Reading a minibinder interface on the glycerol-3-phosphate regulon repressor

The target, the Enterobacteriaceae glycerol-3-phosphate regulon repressor or possibly one domain of it: MTIIGGRIDDSSQSCIGDHGRRLLQTIWPDLAFVSCNGWDLEKGITAPTEEKAALKRDLMANARRRILLADSSKYGAWSLFNIAPLASLTDIVTDAHLPDKTREALETLSPQLIIAD

The starting 73-residue minibinder: RRRRRRRRRRRRRRGGRNRFFDLMDDYVDQNPEAMRIIRNGGIVVFAYDPDFNPEEDLDYELFPNARVIFIQV

This is the structural model for those sequences.
């Protein structure tokens, strides 16, 4: 296994911002896994700062698969800055605690919905 | 000594702190194309919030040939 780029460990507390975005602009990920602070059918995925939102948008822009990893506890919540609509993702992974009507609505969208256990 | 998480991942569910990687594990288990990309040396990027701990949260044995990049937000 090879680790390249903005690895965060005890000694590199601030591998974010301009450095992370410049790296993301030069690579084309096959799989990009992103988190969010809230996600919702209407508002999409959101982040609490513009810097976080921009970084995640840059990651997703070049990625072949754009995979949201977000459990149901963050569904229906949203933060100040929009990252992207849910339809711009290729995959959404969440848990089984989503209300049935919400799960059914998500199943009509283009991203593949995967229910984790 | 410490076992590979692949055999007992479901018992290791941690609250919100570990959930990102637990969801990732389930995605790979349920998506053969993702597993194929990983086996064939694909580029995999994780954009993860603070409290990331790769030694505890990522099962590196799932990524034997992949090029893994961590971006902490």
């Amino acid at each position: 296994m090879t680790i390249i780029g903005g690895r965060i460990d005890d000694s590199s507390q601030s591998c974010i911002g301009d450095h992370g975005r410049r790296l993301l602009q030069t690579i084309w990920p096959d799989l990009a896994f992103v988190s969010c602070n809230g996600w919702d059918l209407e508002k999409g995925i959101t982040a609490p700062t513009e810097e976080k939102a921009a970084l995640k948008r840059d990651l997703m822009a070049n990625a072949r698969r754009r995979i949201l990893l977000a459990d149901s506890s963050k569904y229906g919540a949203w933060s100040l800055f929009n990252i992207a609509p849910l339809a711009s993702l290729t995959d959404i992974v969440t848990d089984a605690h989503l209300p049935d009507k919400t799960r059914e609505a998500l199943e009509t969208l283009s991203p593949q919905l995967i229910i984790a256990d | 000594r410490r076992r590979r998480r692949r055999r007992r991942r479901r018992r290791r569910r941690r609250g919100g702190r570990n959930r990102f990687f637990d969801l990732m594990d389930d995605y790979v288990d349920q998506n053969p194309e993702a597993m194929r990309i990983i086996r064939n040396g694909g580029i995999v990027v994780f954009a993860y919030d603070p409290d990331f701990n790769p030694e505890e949260d990522l099962d590196y044995e799932l990524f034997p040939n992949a090029r893994v990049i961590f971006i902490q937000v």

The binder's first helix lies over a hydrophobic patch formed by target Phe33, Leu69, Val93 and Ile114, and its second approaches target Arg65. Its first strand pairs with target Leu31 through Ser35, while its second runs beside the target's N-terminus.

All structures and outcomes here are computed, with no experimental confirmation. Each step makes substitutions in the parent, the best binder so far.

True or false: relative to the parent, p.Leu23Glu, p.Asn31His and p.Tyr60Gln are predicted to favor binding. False; they disfavor it. Binder Leu23 nestles against target Leu69, Ala70, Val93 and Thr94, whereas glutamate keeps only Leu69 and brings negative charge near target Asp71. That mismatch, with Gln60 leaving target Ile3, plausibly outweighs His31's new hydrogen bonds to target Arg65 and Gln112.

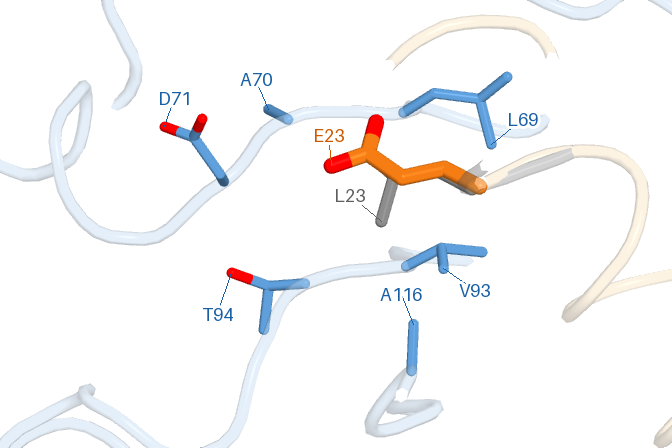
The p.Leu23Glu site near target Leu69, Asp71 and Val93, with the old side chain gray, the new one orange and target residues blue. Only one of the repeated predictions is pictured each time, with dashes for its possible hydrogen bonds; only those that persist from model to model count as bonds in the text.

Is the variant with p.Phe20Glu, p.Ile43Leu and p.Tyr48Val a predicted improvement? No, it's on par. Binder position 20 gives up target Phe33 and Val34 but gains a possibly compensating salt bridge to target Lys74. Leu43 preserves the strand pairing, and the replaced Tyr48 only grazes the target.

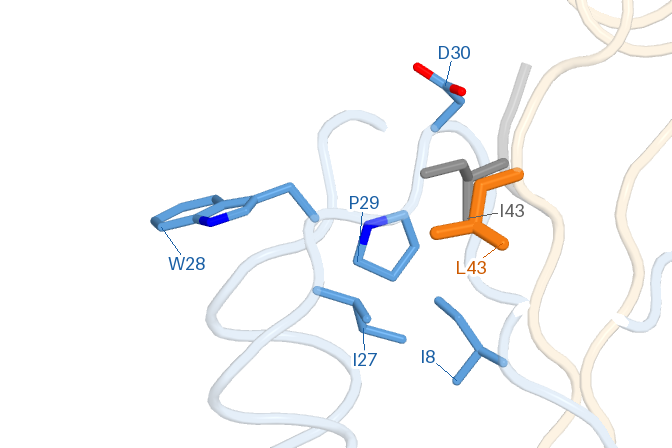
The p.Ile43Leu site beside target Ile27, Pro29 and Asp30.

Assess whether p.Asn31Asp with p.Ala47Val damages predicted binding. It doesn't; binding improves. Where asparagine makes only faint contact, binder Asp31 forms a salt bridge to target Arg65 and a hydrogen bond to target Gln112, despite the like charge of target Asp91. Val47 keeps its backbone pairing and extends its branched side chain to target Lys56 and Leu59. Either may help, and both carry forward.

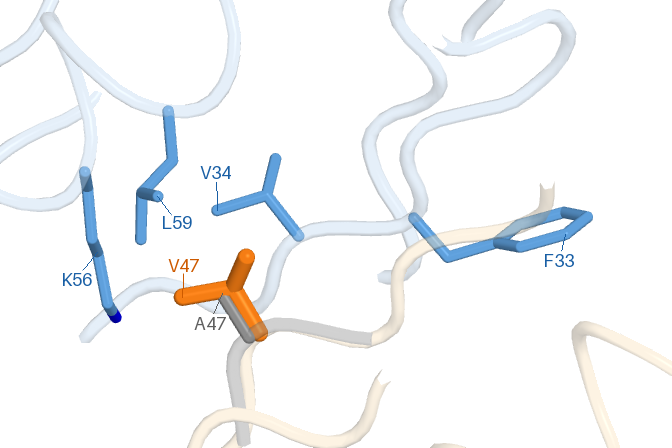
The p.Ala47Val site among target Phe33, Val34, Lys56 and Leu59.

Quick check on p.Phe20Trp, p.Glu33Asp and p.Val45Leu: predicted gain, loss or wash? Wash. Binder Trp20 covers the same patch as phenylalanine, adding a hydrogen bond to the backbone of target Leu69. Asp33 moves a salt bridge from target Arg64 to Arg65, and Leu45 reaches target Ala32 and Leu59. The added contacts bring no evident net benefit.

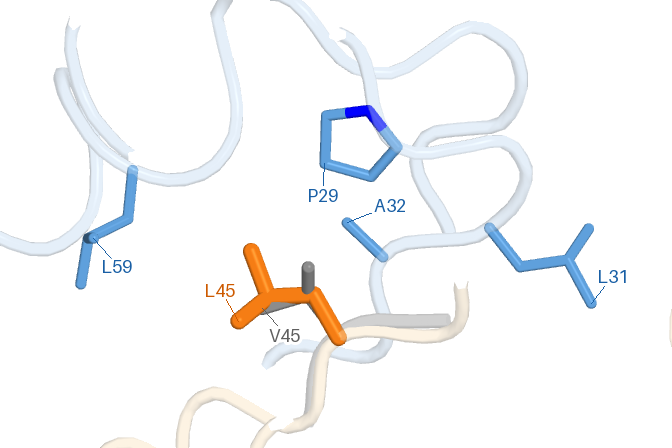
The p.Val45Leu site near target Pro29, Ala32 and Leu59.

Compared with the parent, does p.Glu33Val with p.Pro64Ala improve modelled binding? Yes, it improves. Binder Val33 surrenders the salt bridge to target Arg64 but still leans on target Arg65. Ala64 gains a backbone hydrogen bond to target Met1, perhaps because alanine has the amide hydrogen and flexibility that proline lacks. Both are kept, their separate effects unknown.

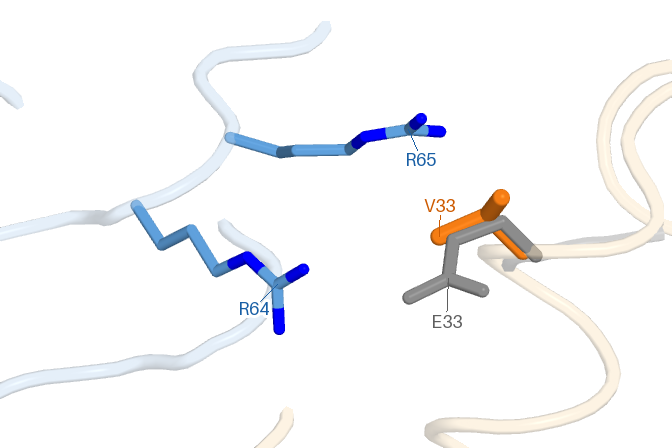
The p.Glu33Val site beside target Arg64 and Arg65.

What's the predicted binding outcome of p.Asp49Gln, p.Ala66Leu and p.Arg67Phe? A large reduction. Neutral Gln49 loses the salt bridge to target Lys52, Leu66 loses the backbone bond to target Thr2, and Phe67 finds no lasting partner. The binder also shifts position, so the damage may reach beyond these residues.

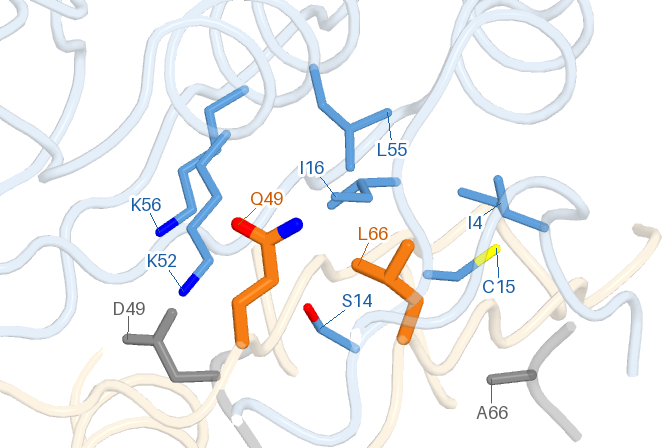
The p.Asp49Gln and p.Ala66Leu sites, with target Ile4, Ile16, Lys52 and Lys56.

True or false: p.Tyr27Phe, p.Gly42Ile and p.Ile71Phe would favor binding in the model. False; they disfavor it. Binder Phe27 retains tyrosine's hydrophobic contacts but, lacking the hydroxyl, loses hydrogen bonds to target Arg65 and Asp91. Ile42 only brushes target Asp30, while its neighbor Ile43 loses some contact. These losses may outweigh Phe71's added reach to target Gly20 and Leu55.

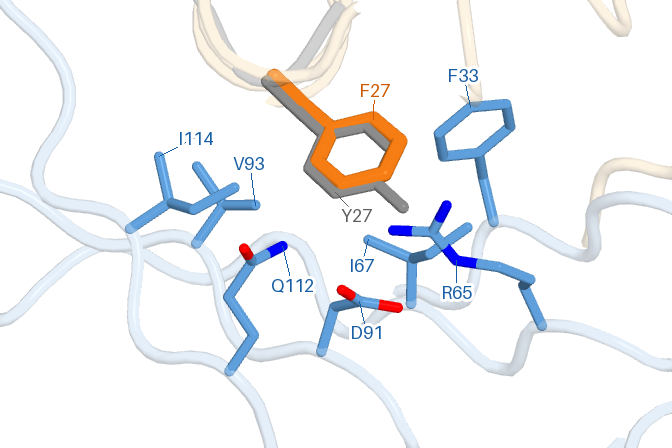
The p.Tyr27Phe site among target Phe33, Arg65, Asp91 and Ile114.

Is p.Ile43Leu with p.Arg67His an expected improvement over the parent? No, it's on par. Binder Leu43 reproduces isoleucine's contact with target Pro29 and its backbone pairing. His67 turns a glancing contact with target Thr2 into a hydrogen bond, without apparent net gain.

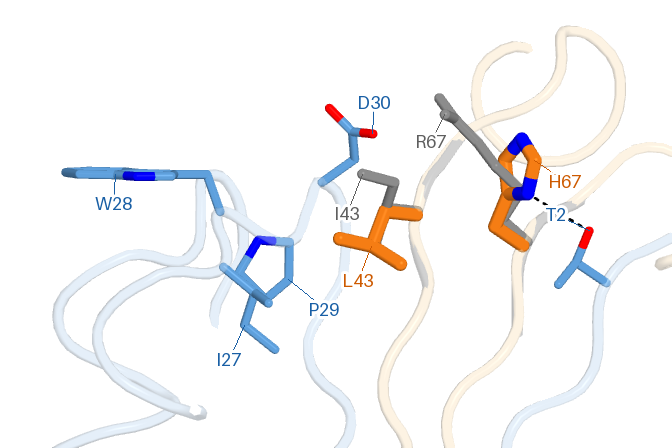
The p.Ile43Leu and p.Arg67His sites, with target Thr2, Pro29 and Asp30.

Assess whether p.Asp26Ser with p.Gln72His damages computed binding. It doesn't; binding is stable. Binder Ser26 loses a hydrogen bond to the backbone of target Asp117 but also removes a like charge from beside it, so the effects may cancel. His72 drops the backbone bond to target Gly6, which appears dispensable.

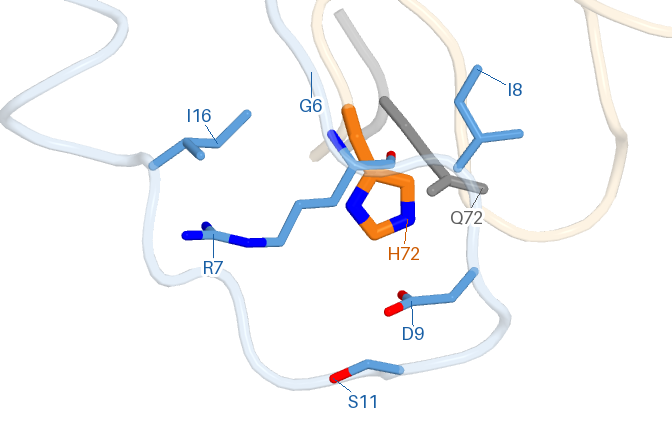
The p.Gln72His site near target Gly6 and Ile16.

For p.Tyr27Ala, p.Ala66Ser and p.Ile71Leu, is the prediction a gain, loss or wash? Loss. Binder Ala27 is too short for target Phe33, Ile67 and Asp91 and lacks tyrosine's side-chain hydrogen bonds. Ser66 loses the backbone bond to target Thr2, while Leu71 still meets target Leu24. Tyr27's removal is a likely contributor, though it is not isolated.

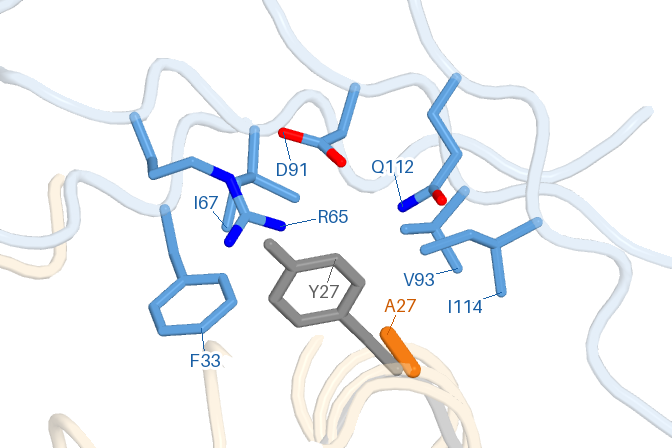
The p.Tyr27Ala site among target Phe33, Ile67, Asp91 and Val93.

Does p.Asp31Thr with p.Phe46Met improve predicted binding? No, it stays level. Binder Thr31 forfeits the bonds to target Arg65 and Gln112, perhaps offset by relief from repulsion with target Asp91. Met46 replaces the aromatic ring against target Phe33. Binder Asp49 also loses its salt bridge to target Lys52, so neither bridge looks essential.

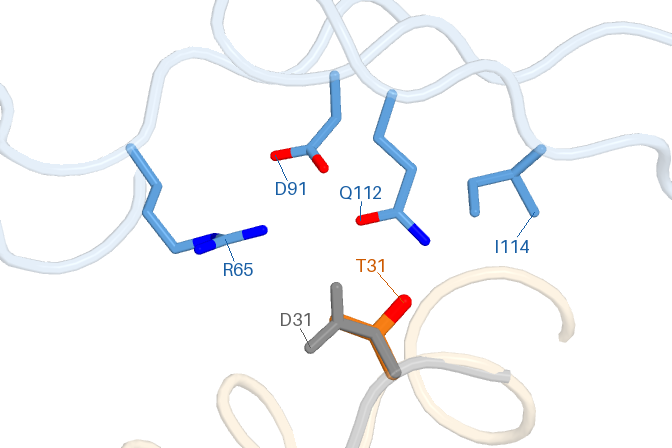
The p.Asp31Thr site near target Arg65, Asp91 and Gln112.

What's the modelled outcome of p.Ile43Thr, p.Phe63Leu and p.Gln72Gly? An improvement. Binder Thr43 keeps isoleucine's contacts, and Leu63 gives up a faint touch on target Met1. Gly72 switches backbone partner from target Gly6 to Cys15, perhaps helped by glycine's flexibility. Binder Val45 gains target Ala32 and Val47 gains target Leu55, although Val47 loses its backbone pairing. These mixed changes don't single out a cause; all three substitutions carry forward.

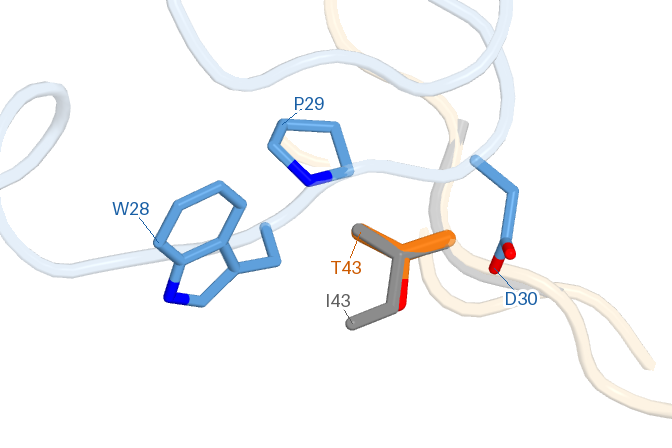
The p.Ile43Thr site beside target Trp28, Pro29 and Asp30.

True or false: p.Arg6Lys with p.Ile71Met is predicted to favor binding. False; binding is essentially unaffected. Neither residue at binder position 6 holds on to the target. Met71 keeps target Leu24 and exchanges target Leu55 for Gly20 and Leu23, apparently an even hydrophobic trade.

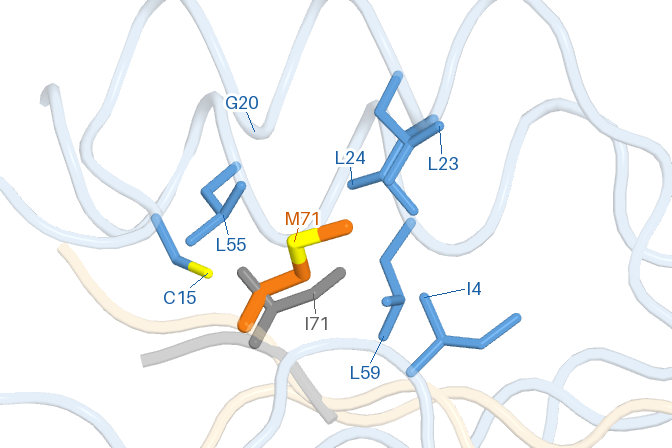
The p.Ile71Met site among target Gly20, Leu23, Leu24 and Leu55.

Is p.Arg19Val with p.Val28His a computed improvement? No, it's on par. Binder Val19 still touches target Asp71 but cannot form arginine's salt bridge. His28 makes firmer contact with target Phe33 than valine does, which may compensate.

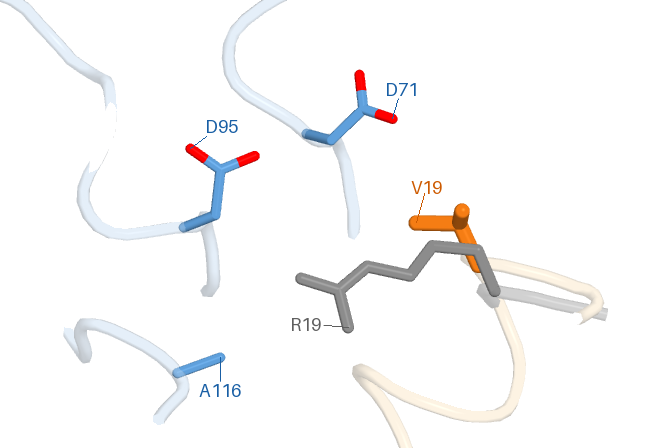
The p.Arg19Val site near target Asp71 and Asp95.

Assess whether p.Arg19Thr, p.Thr43Ile and p.Phe46Met damage predicted binding. They do; binding suffers. Binder Thr19 lets go of target Asp71 altogether, unlike valine previously. Ile43 and Met46 retain their predecessors' contacts, though binder Val45 leaves target Ala32. The loss at position 19 could matter, as could undoing Thr43.

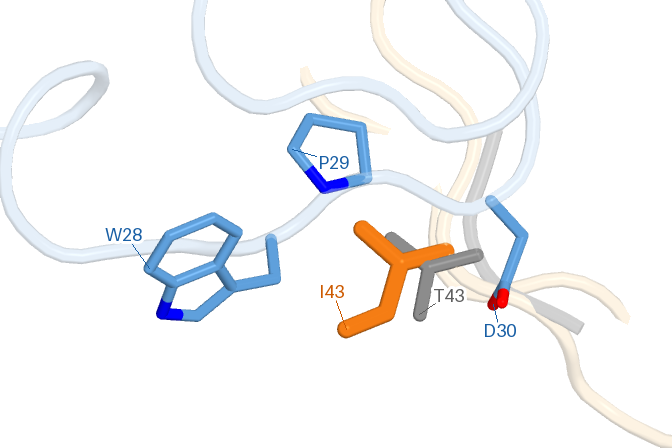
The p.Thr43Ile site beside target Trp28, Pro29 and Asp30.

Quick check on p.Phe20Val, p.Asp26Ala and p.Asp31Asn: expected gain, loss or wash? Loss. Binder Val20 keeps target Leu69 but abandons target Phe33, Val34 and Ser35, without the salt bridge glutamate supplied. Ala26 and Asn31 shed the aspartates' polar bonds. Because similar losses at 26 and 31 are tolerated in earlier steps, position 20 is the stronger suspect.

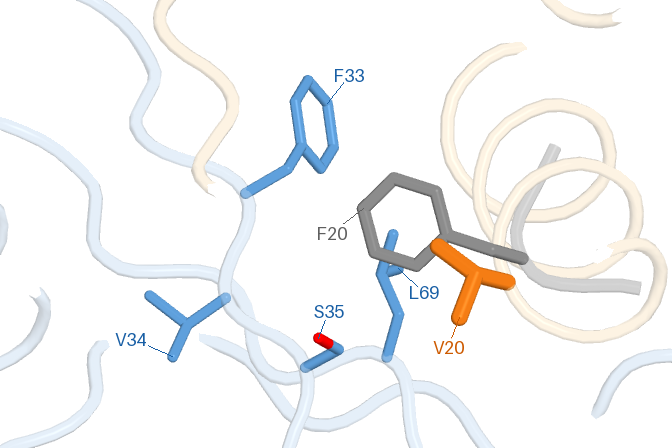
The p.Phe20Val site among target Phe33, Val34, Ser35 and Leu69.

Compared with the parent, does p.Phe70Leu with p.Gly72Asn improve modelled binding? No, it declines. Binder Leu70 still rests against target Ile3, but Asn72 loses the backbone bond to target Cys15. This arrangement may need glycine's small size, although a cost from removing the ring at 70 remains possible.

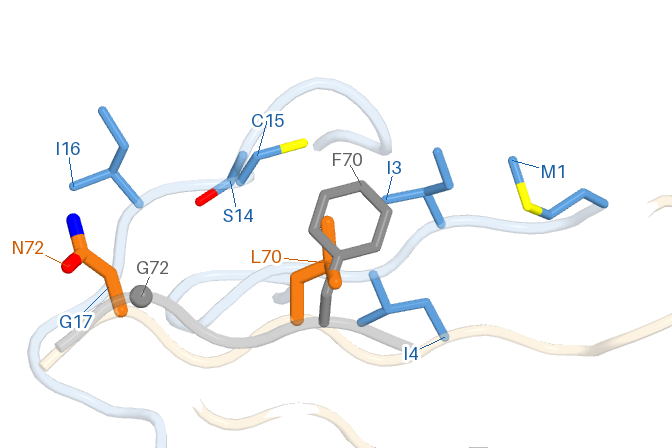
The p.Phe70Leu and p.Gly72Asn sites, with target Ile3, Cys15 and Ile16.

What's the predicted outcome of p.Gly42Ala with p.Val68Ile? A large reduction. In the parent, binder Gly42 skims target Asp30 and Val68 lies against target Met1. The variant has no reliably modelled placement, so contacts cannot explain the result. Since bulkier isoleucine at 42 allows a placement earlier, suspicion leans toward position 68.

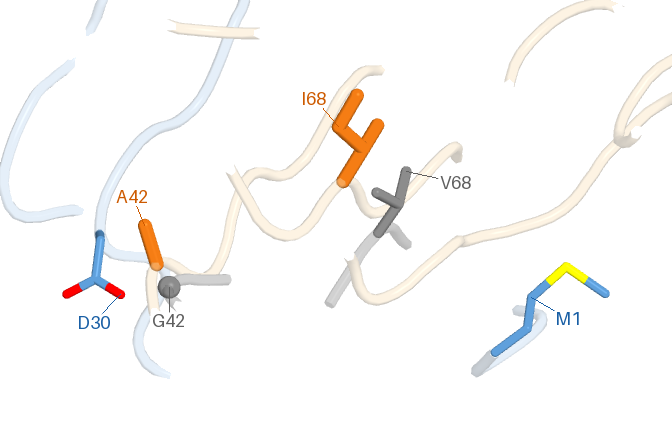
The p.Val68Ile and p.Gly42Ala sites, with target Met1 and Asp30.

True or false: p.Asp31Glu, p.Val68Trp and p.Phe70Trp are predicted to favor binding. False; they strongly disfavor it. They lengthen the acid facing target Arg65 and enlarge the side chains against target Met1 and Ile3. Again the complex is too uncertain to interpret, though crowding around binder position 68 would fit both this step and the previous one.

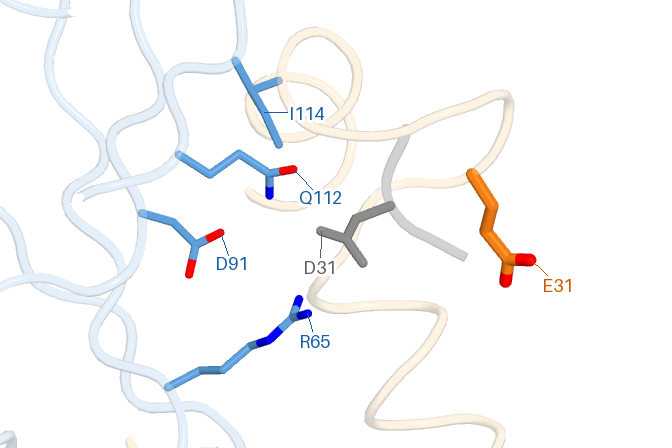
The p.Asp31Glu variant overlaid on the parent's pose, near target Arg65, Asp91 and Gln112.

The best design carries p.Asn31Asp, p.Glu33Val, p.Ile43Thr, p.Ala47Val, p.Phe63Leu, p.Pro64Ala and p.Gln72Gly, and is predicted to bind far better than the start, with a confidently modelled interface: RRRRRRRRRRRRRRGGRNRFFDLMDDYVDQDPVAMRIIRNGGTVVFVYDPDFNPEEDLDYELLANARVIFIGV

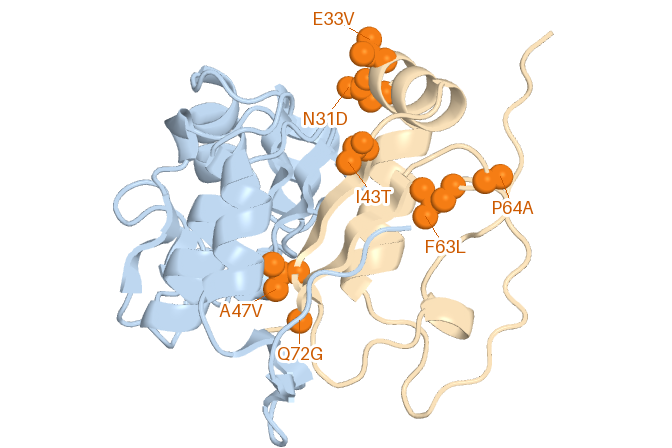
The whole complex, with the target pale blue, the binder pale orange and side chains differing from the start as orange spheres.

The predictions favor a hydrophobic first helix, with binder Phe20, Leu23 and Met24 over target Phe33 and Leu69, and Tyr27 supplying both a ring and a hydroxyl for target Arg65 and Asp91. Tryptophan also suits position 20, and glutamate is tolerated there. Binder Asp31 complements target Arg65, though individual salt bridges often appear expendable.

Along the first strand, they favor backbone pairing through binder Thr43 and Val45, with Val47 against target Leu55 and Leu59. The second strand does best with Val68, Phe70, an aliphatic residue or methionine at 71 facing target Leu24, and Gly72 by target Cys15.

Since every step combines substitutions, the cautions are inferences: avoid an acid at binder position 23, a small hydrophobe at 20, removing Tyr27's hydroxyl, replacing Ala66 or Gly72, and enlarging Val68.